# Mutating a nanobody against a Bacteroidota DUF2480 family protein

The site on this DUF2480 family protein from Bacteroidota posed a mixed chemical problem. Hydrophobic side chains from strands, helices and loops lay among acidic and basic ones, so a binder had to cover nonpolar surface while accommodating the charges beside it. All structures here were modelled, and every effect on binding is a prediction drawn from them, not a measurement.

Target sequence: MEASKNETKGEIRNRVDESGLLQLDLDRISEIRCVELDFTKWLWKGLVVKERDFRKNLEELDVDIYKGLGVGLCCTDEAIVPDWAWMLIASKLSVAEFVVVGGIKSAELEALKRAIENLPIDDYLDRKVVVRGCANSGGAETLVQIQQKLQPVVSSLMFGESCSTVPVYKKAKRKE

Starting nanobody: EVQLVESGGGLVQAGGSLRLSCVASGIDIKDNILAWYRQPPGNERDWVATIITGYLRYADSVKGRFTVSRDNAKNTLYLQMNSLEPEDTATYYCWDNKEFIWGQGTLVTVSS

A model of the two together, with the target as the first chain:
């Protein structure tokens, strides 16, 4: 049950080949499973938070179900949710890996952003890197994030498959 | 209307096996967090197992003996219980994270 997260985080996102080209697959760098918590049903008539009822639903929720997961909090757009209710539900979910507002897509985006932020930069120093990914999970935001994270340390940065890449950056040689 | 209905409980001798089912109606269980809980007589409800696609967790007390699974085509959650012990005597409930609903429970009694 409790696999070491430290050991699995870095092992599957990189491939090293004999030319020194590293492939970074955005579809595989996050290991955090994400779920949605839609609390619309806890609201009176699906619209209004009543503090006693809201706290009762939270108390009855086994929050340990969410341990290790990325949780996306959401509620119907029609609801009037006071600021304290967002903080209360997030506080009760402290066992989760993280909590964000938004549904499953917001949680998946946050998981990917965290994986990019935590990339072991030293592994990419002066390497040629190809960023791969066909997933729409991160979109332009995460592509810009990974470009900004990697370009200062790599010798070149490319996007696409290893035999069909689009150059993004190549470190200037020389000049003394 | 959304319902979870457990079945398959009964009386079984220690060391025996039993398979519980939880049939969902009114919701699609695909991609939900689904869980089994149990409530021993006179005690609070305890977590047993959780399933999400590609992710399974078990309470330490049932690891290696119980297996949770799901059949999306039948909209059904299963709990296979092997090597049953008298301590496994309880009413077993399924739970769904989309609607926050419980089934009505199915009683498992394990005799020595």
């Amino acid at each position: 049950m409790e696999a070491s997260k430290n050991e699995t985080k870095g092992e599957i996102r990189n491939r090293v080949d004999e030319s020194g080209l590293l492939q970074l697959d955005l579809d595989r760098i996050s290991e955090i499973r994400c779920v949605e918590l839609d609390f619309t049903k806890w609201l009176w008539k699906g619209l209004v938070v009543k503090e006693r009822d809201f706290r009762k639903n939270l108390e009855e929720l086994d929050v340990d179900i969410y341990k290790g997961l990325g949780v996306g909090l959401c509620c119907t757009d029609e609801a009037i949710v006071p600021d304290w209710a967002w903080m209360l539900i997030a506080s009760k979910l402290s066992v989760a890996e993280f909590v964000v507002v938004g549904g499953i897509k917001s949680a998946e985006l946050e998981a990917l952003k965290r994986a990019i932020e935590n990339l072991p930069i030293d592994d990419y120093l002066d390497r040629k890197v190809v960023v791969r990914g066909c997933a729409n999970s991160g979109g332009a935001e995460t592509l810009v994030q990974i470009q900004q994270k990697l370009q200062p340390v790599v010798s070149s940065l490319m996007f696409g498959e290893s035999c069909s890449t689009v150059p993004v950056y190549k470190k200037a040689k020389r000049k003394e | 209307e959304v319902q979870l209905v457990e079945s398959g409980g009964g009386l079984v001798q220690a060391g025996g096996s039993l398979r519980l089912s939880c049939v969902a109606s009114g919701i699609d269980i695909k991609d939900n967090i689904l869980a089994w809980y149990r409530q021993p007589p006179g005690n609070e409800r305890d977590w047993v197992a959780t399933i999400i696609t590609g992710y399974l967790r078990y309470a330490d007390s049932v690891k290696g003996r119980f297996t949770v699974s799901r059949d999306n085509a039948k909209n059904t959650l299963y709990l296979q219980m092997n090597s049953l012990e008298p301590e496994d005597t309880a009413t077993y409930y399924c739970w769904d994270n989309k609607e926050f609903i419980w089934g009505q429970g199915t009683l498992v009694t394990v005799s020595s």

Residues are numbered sequentially along each chain, without an antibody numbering scheme.

In the starting model, the nanobody's CDR1 residue I33 lay against target V35, I65 and Y66. In CDR2, T50 touched target I65, while I52 and Y55 reached target L69. In CDR3, W95 covered target L61 and I65, and F100 met target L37, D38, W42 and L61. Polar links included a hydrogen bond from framework Y37 to target D62 and a salt bridge from binder E99 to target K41.

This nanobody was the first baseline. Each design was made from the baseline and replaced it only by outperforming it.

## I33L/G54N/F100A

Computed binding went down with I33L/G54N/F100A. The model could not place the variant reliably, leaving only the old contacts to interpret. Alanine removed the ring that had met target L37, W42 and L61, leucine reshaped the side chain beside target V35, and asparagine replaced a CDR2 glycine that had only grazed target R33. Losing the ring was a plausible cause, although the three effects could not be separated.

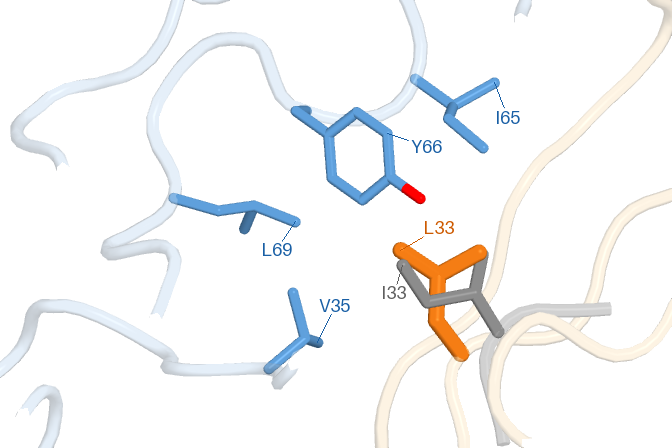
Binder I33L beside target V35, I65, Y66 and L69, with the old side chain gray, the new one orange and target residues blue. Each close-up shows one of several predicted models, with close polar atoms joined by dashes; a bond that most other predictions lack is treated as absent in the text.

## F100L

F100L alone was predicted to be strongly deleterious, and no dependable binding arrangement emerged. Leucine is hydrophobic, but smaller than phenylalanine and branched rather than flat. The patch around target L37, W42 and L61 apparently required a suitable shape as well as a nonpolar partner.

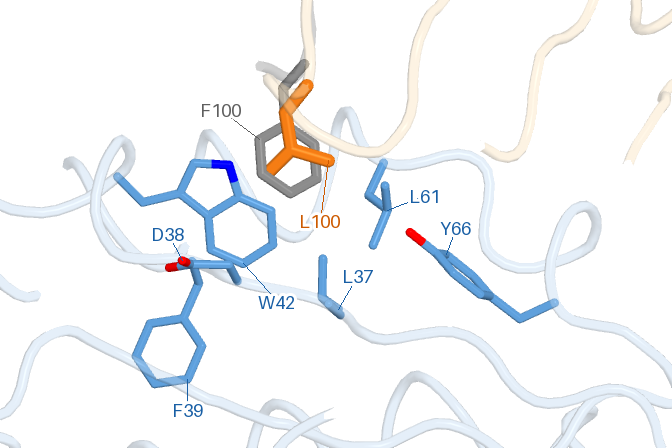
Binder F100L with target L37, D38, W42 and L61.

## I33G

I33G gave a large predicted loss, with the nanobody's position left uncertain. Glycine removed the whole side chain that had bridged target V35 on a strand and I65 and Y66 on a helix. The resulting gap probably mattered, and glycine may also have loosened CDR1.

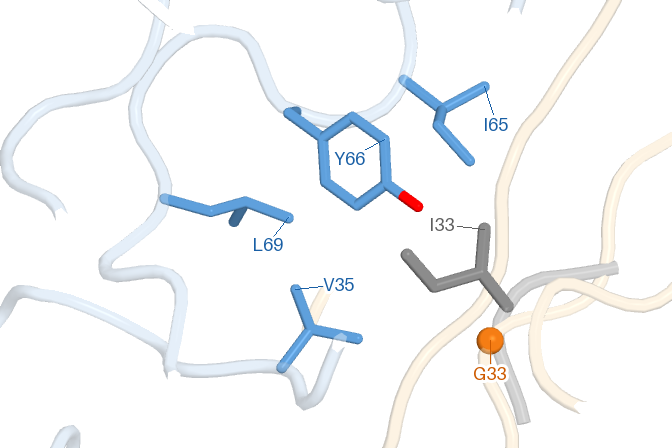
Binder I33G with target V35, I65, Y66 and L69.

## N32D/Y55F/F100M

In silico, N32D/Y55F/F100M underperformed badly and yielded no trustworthy complex. Binder N32 in CDR1 had made no consistent contact, but aspartate added a charge there. Y55F removed a hydroxyl from the ring touching target L69, and F100M put a flexible chain in place of the ring beside target W42. No single mutation could be blamed.

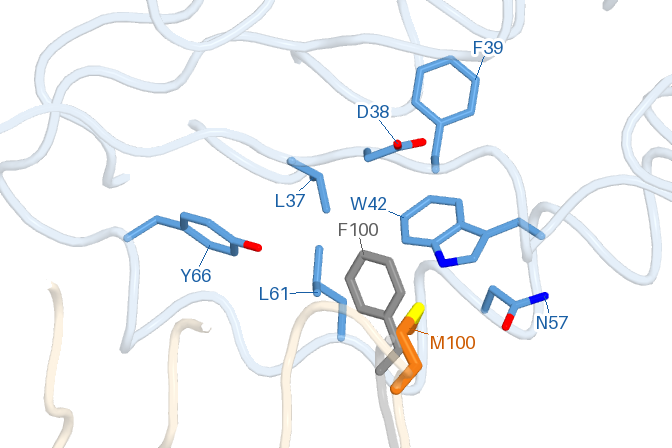
Binder F100M with target L37, D38, W42 and L61.

## I33M/T50Y/T53W

I33M/T50Y/T53W was predicted to be beneficial and became the baseline. Binder M33 kept target V35 and I65, exchanging Y66 for L69. Y50 retained the threonine's contact with target I65 and also reached L69. W53 found no lasting partner, whereas T53 had made a backbone hydrogen bond to target R33.

Elsewhere, framework W47 settled against target I65, and CDR3 N97 gained a hydrogen bond to target Y66. Binder Y55 left target L69, and binder R57 lost its bond to the backbone of target D64. Fuller coverage of the hydrophobic patch may have outweighed these losses, but the gain belonged to the combination.

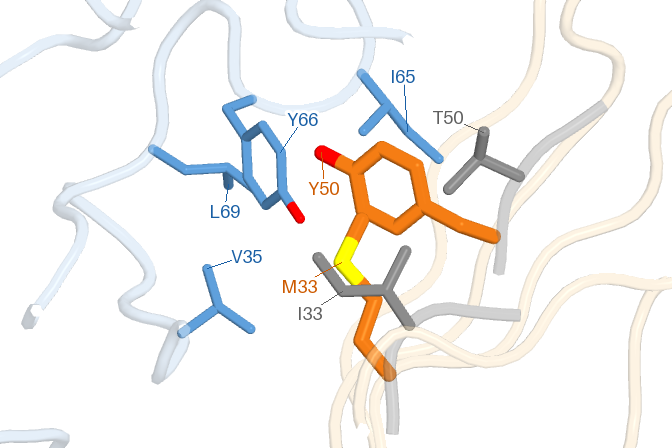
Binder I33M and T50Y with target V35, I65, Y66 and L69.

## Y50F/W95F/F100I

Y50F/W95F/F100I was predicted to be highly damaging. Its placement was too uncertain to show new contacts. The mutations removed a hydroxyl near target I65 and L69, shrank the ring covering target L61 and I65, and put a branched side chain beside target W42. All three positions stayed hydrophobic, so reduced size or altered shape may have spoiled the fit.

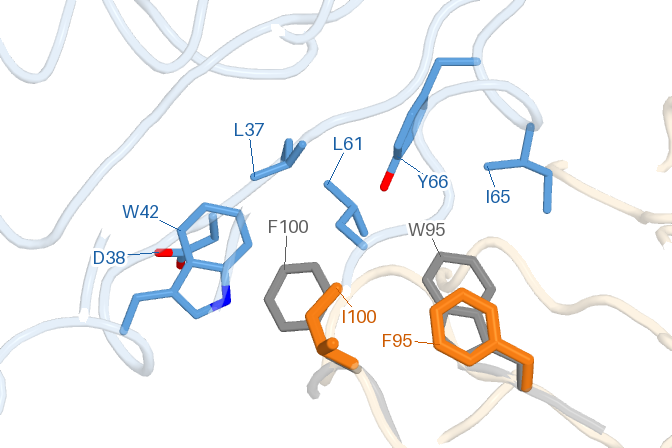
Binder F100I and W95F, laid onto the baseline's pose, with target L37, W42, L61 and I65.

## M33L/R57N/N97T

Computed binding fell sharply for M33L/R57N/N97T, and the model settled on no reliable orientation. Binder N97 had hydrogen-bonded to target Y66 and the backbone of target E36, a pairing that the shorter threonine might not reproduce. Binder R57 had only brushed target K67, while M33 had sat in the hydrophobic patch. The lost amide was a reasonable suspect, though it was not tested alone.

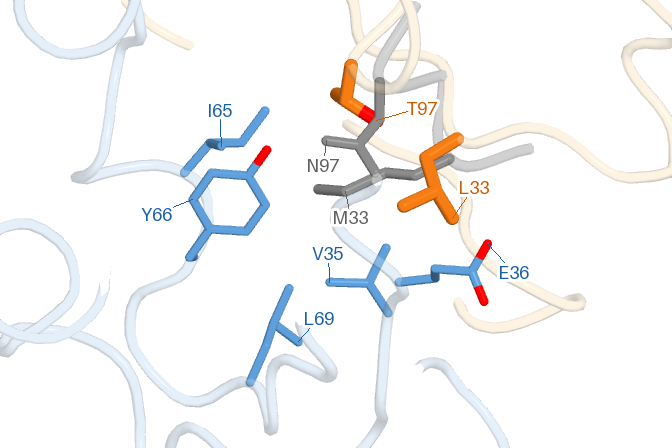
Binder N97T and M33L, laid onto the baseline's pose, with target V35, E36, I65, Y66 and L69.

## Y50S/Y55S/F100H

A large predicted loss followed Y50S/Y55S/F100H, which could not be positioned with confidence. The serines removed one ring from target I65 and L69 and another from target R33. Histidine offered a smaller, more polar ring to target L37, W42 and L61. Together, the mutations may have stripped away too much nonpolar contact.

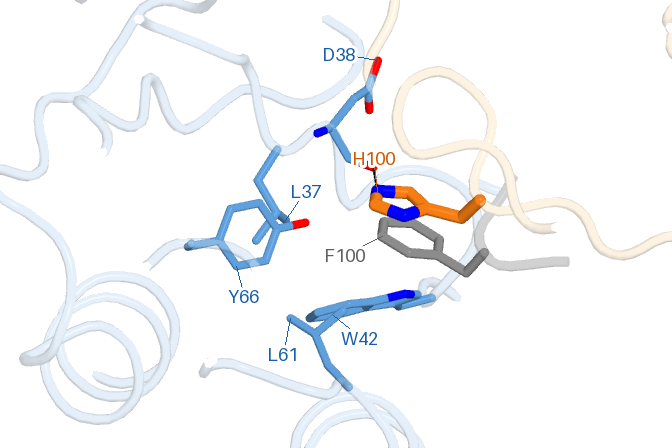
Binder F100H with target L37, D38, W42 and L61.

## M33W/A35E/F100W

M33W/A35E/F100W was predicted to be severely deleterious and produced no credible bound model. Bulky tryptophans replaced side chains already fitted against target V35 and W42, respectively. Glutamate replaced a CDR1 alanine at the edge of target I65. Crowding or a charge beside nonpolar surface could each have explained the result.

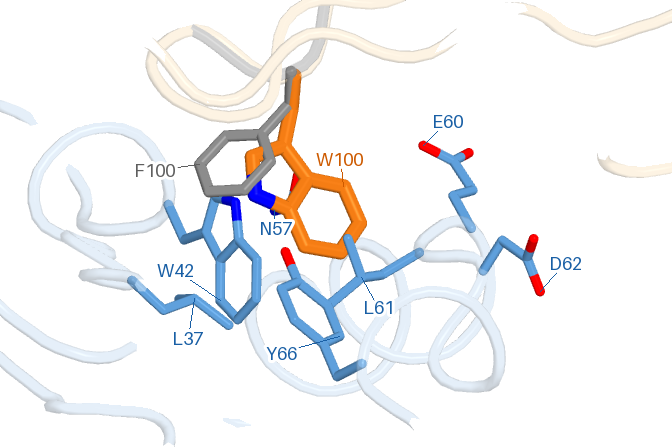
Binder F100W, laid onto the baseline's pose, with target L37, W42, L61 and Y66.

## Y50S

On its own, Y50S was predicted to be advantageous, and it was carried forward. Serine still touched target I65 but no longer reached L69, which binder I52 also lost. In exchange, binder Y55 returned to target L69, M33 regained target Y66, and R57 hydrogen-bonded to the backbone of target I65.

The smaller residue may have let its neighbors settle more favorably. The result also suggested that Y50S had not, by itself, caused the loss in Y50S/Y55S/F100H.

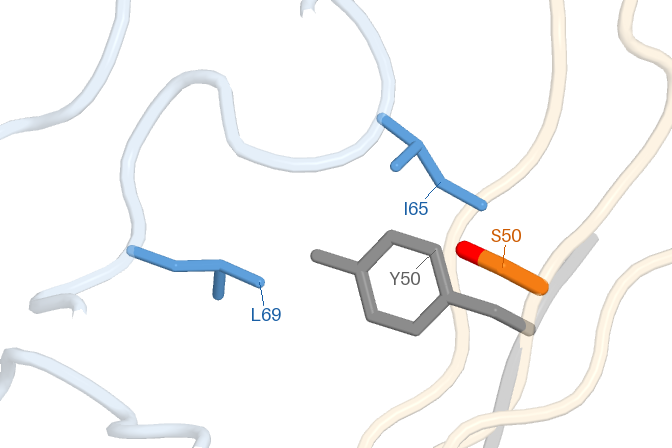
Binder Y50S with target I65 and L69.

## S50R

S50R was predicted to be neutral, so serine stayed. Arginine touched target I65 and L69 and hydrogen-bonded to the backbone of target I65 and K67. Binder Y55 gained a hydrogen bond to target R33 but left L69. Binder R57 lost its bond to target I65 and lay near the like charge of target K67. The new interactions seemed to be offset by those they disturbed.

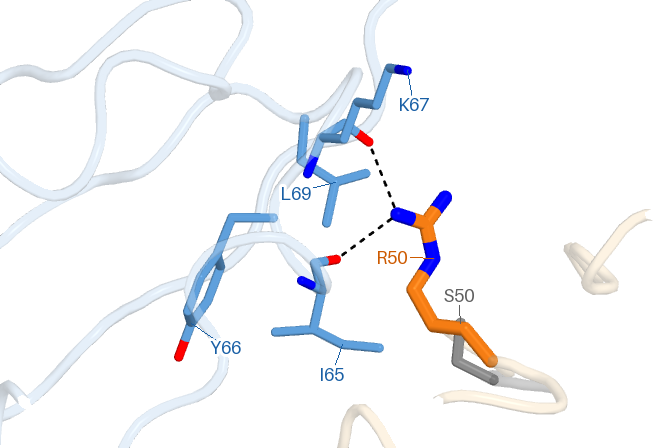
Binder S50R with target I65, Y66, K67 and L69.

## Y55H/W95I/N97Y

With Y55H/W95I/N97Y, computed binding dropped steeply and the docking geometry became unreliable. Histidine replaced the tyrosine lying against target R33 and L69, and isoleucine offered less surface to target L61 and I65. Tyrosine replaced the compact amide that had linked target E36 and Y66. Either CDR3 mutation could have disrupted the interface, but neither was isolated.

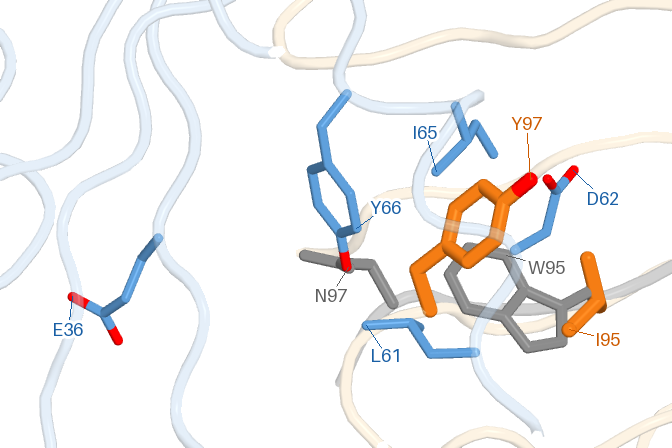
Binder N97Y and W95I, laid onto the baseline's pose, with target E36, L61, I65 and Y66.

## M33L/Y55F/F100M

M33L/Y55F/F100M was predicted to be tolerated, without displacing the baseline. Binder L33 preserved the contacts with target V35, I65, Y66 and L69, and F55 kept target R33 and L69. M100 held target W42 but lost L37 and L61. Binder E99 added a backbone hydrogen bond to target K41, while R57 lost one to the backbone of target K67.

Y55F and F100M had also been part of a large predicted loss alongside N32D. Either that aspartate or the different baseline may have accounted for the contrast.

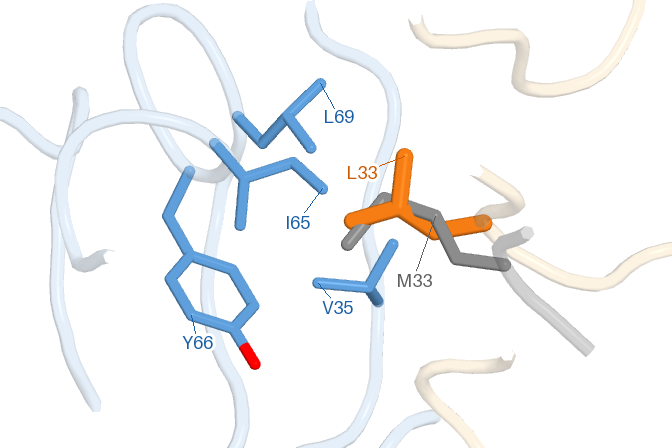
Binder M33L, in the design carrying Y55F, with target V35, I65, Y66 and L69.

## M33L/Y55W/F100M

Computed binding was essentially unchanged for M33L/Y55W/F100M, and the baseline stood. Binder L33 and M100 behaved as in the preceding design, and R57 again lost its bond to target K67. W55 kept target R33 and L69 and extended to G68 without evident benefit. This position seemed to accept several large aromatic rings.

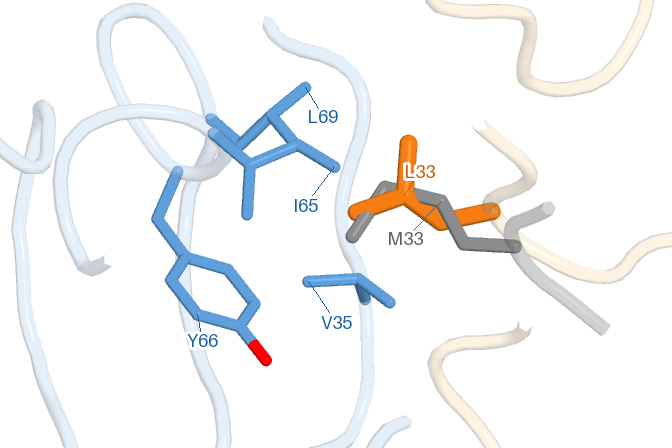
Binder M33L, in the design carrying Y55W, with target V35, I65, Y66 and L69.

## I52L/W53T/G54D

I52L/W53T/G54D brought a predicted gain and was adopted. Binder L52 kept target V35 and added L69. Position 53 reverted from a tryptophan with no consistent partner to threonine, which just skimmed target R33. Binder D54 formed a salt bridge with that arginine, where glycine had made no lasting contact. Both charge pairing and extra hydrophobic contact plausibly helped, though their shares were unknown.

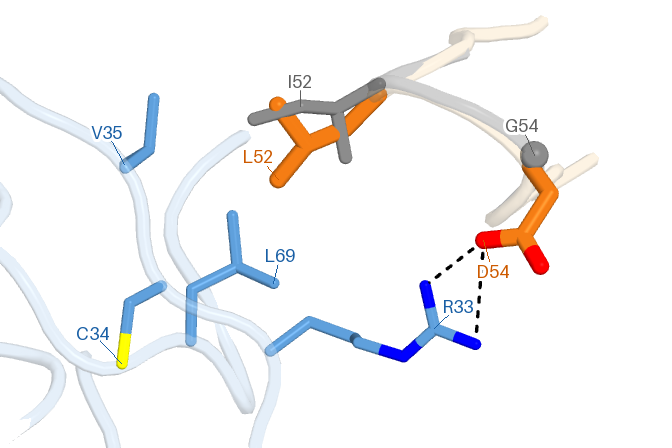
Binder I52L and G54D with target R33, C34, V35 and L69.

## The final nanobody

That last design was the best overall. It differed from the start by I33M/T50S/I52L/G54D, had a confidently modelled interface, and far outperformed the starting nanobody in silico.

Final sequence: EVQLVESGGGLVQAGGSLRLSCVASGIDIKDNMLAWYRQPPGNERDWVASILTDYLRYADSVKGRFTVSRDNAKNTLYLQMNSLEPEDTATYYCWDNKEFIWGQGTLVTVSS

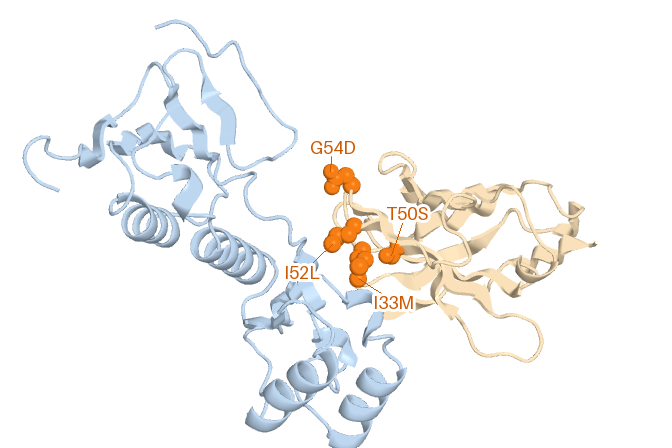
The final complex, with the target pale blue, the binder pale orange and side chains that differ from the start as orange spheres.

## What this target wants from a binder

The predictions favored nonpolar coverage of target V35, I65, Y66 and L69, supplied by methionine or leucine at binder position 33 and supported by W47, L52 and a large aromatic at 55. At binder position 50, serine beat tyrosine, and arginine added no net benefit.

Around target L37, W42 and L61, they favored keeping binder F100, with W95 spanning target L61 and I65. Methionine at 100 was tolerated in some combinations despite covering less.

The favored polar pairings were binder D54 with target R33, E99 with target K41, Y37 with target D62, and N97 with target E36 and Y66. Binder R57 also bonded to the target backbone at I65 and K67.

The clearest mutations to avoid were I33G and F100L, each a large predicted loss on its own. Replacing binder W95 or N97, or introducing M33W, A35E or F100W, also looked risky, although that evidence came only from combinations.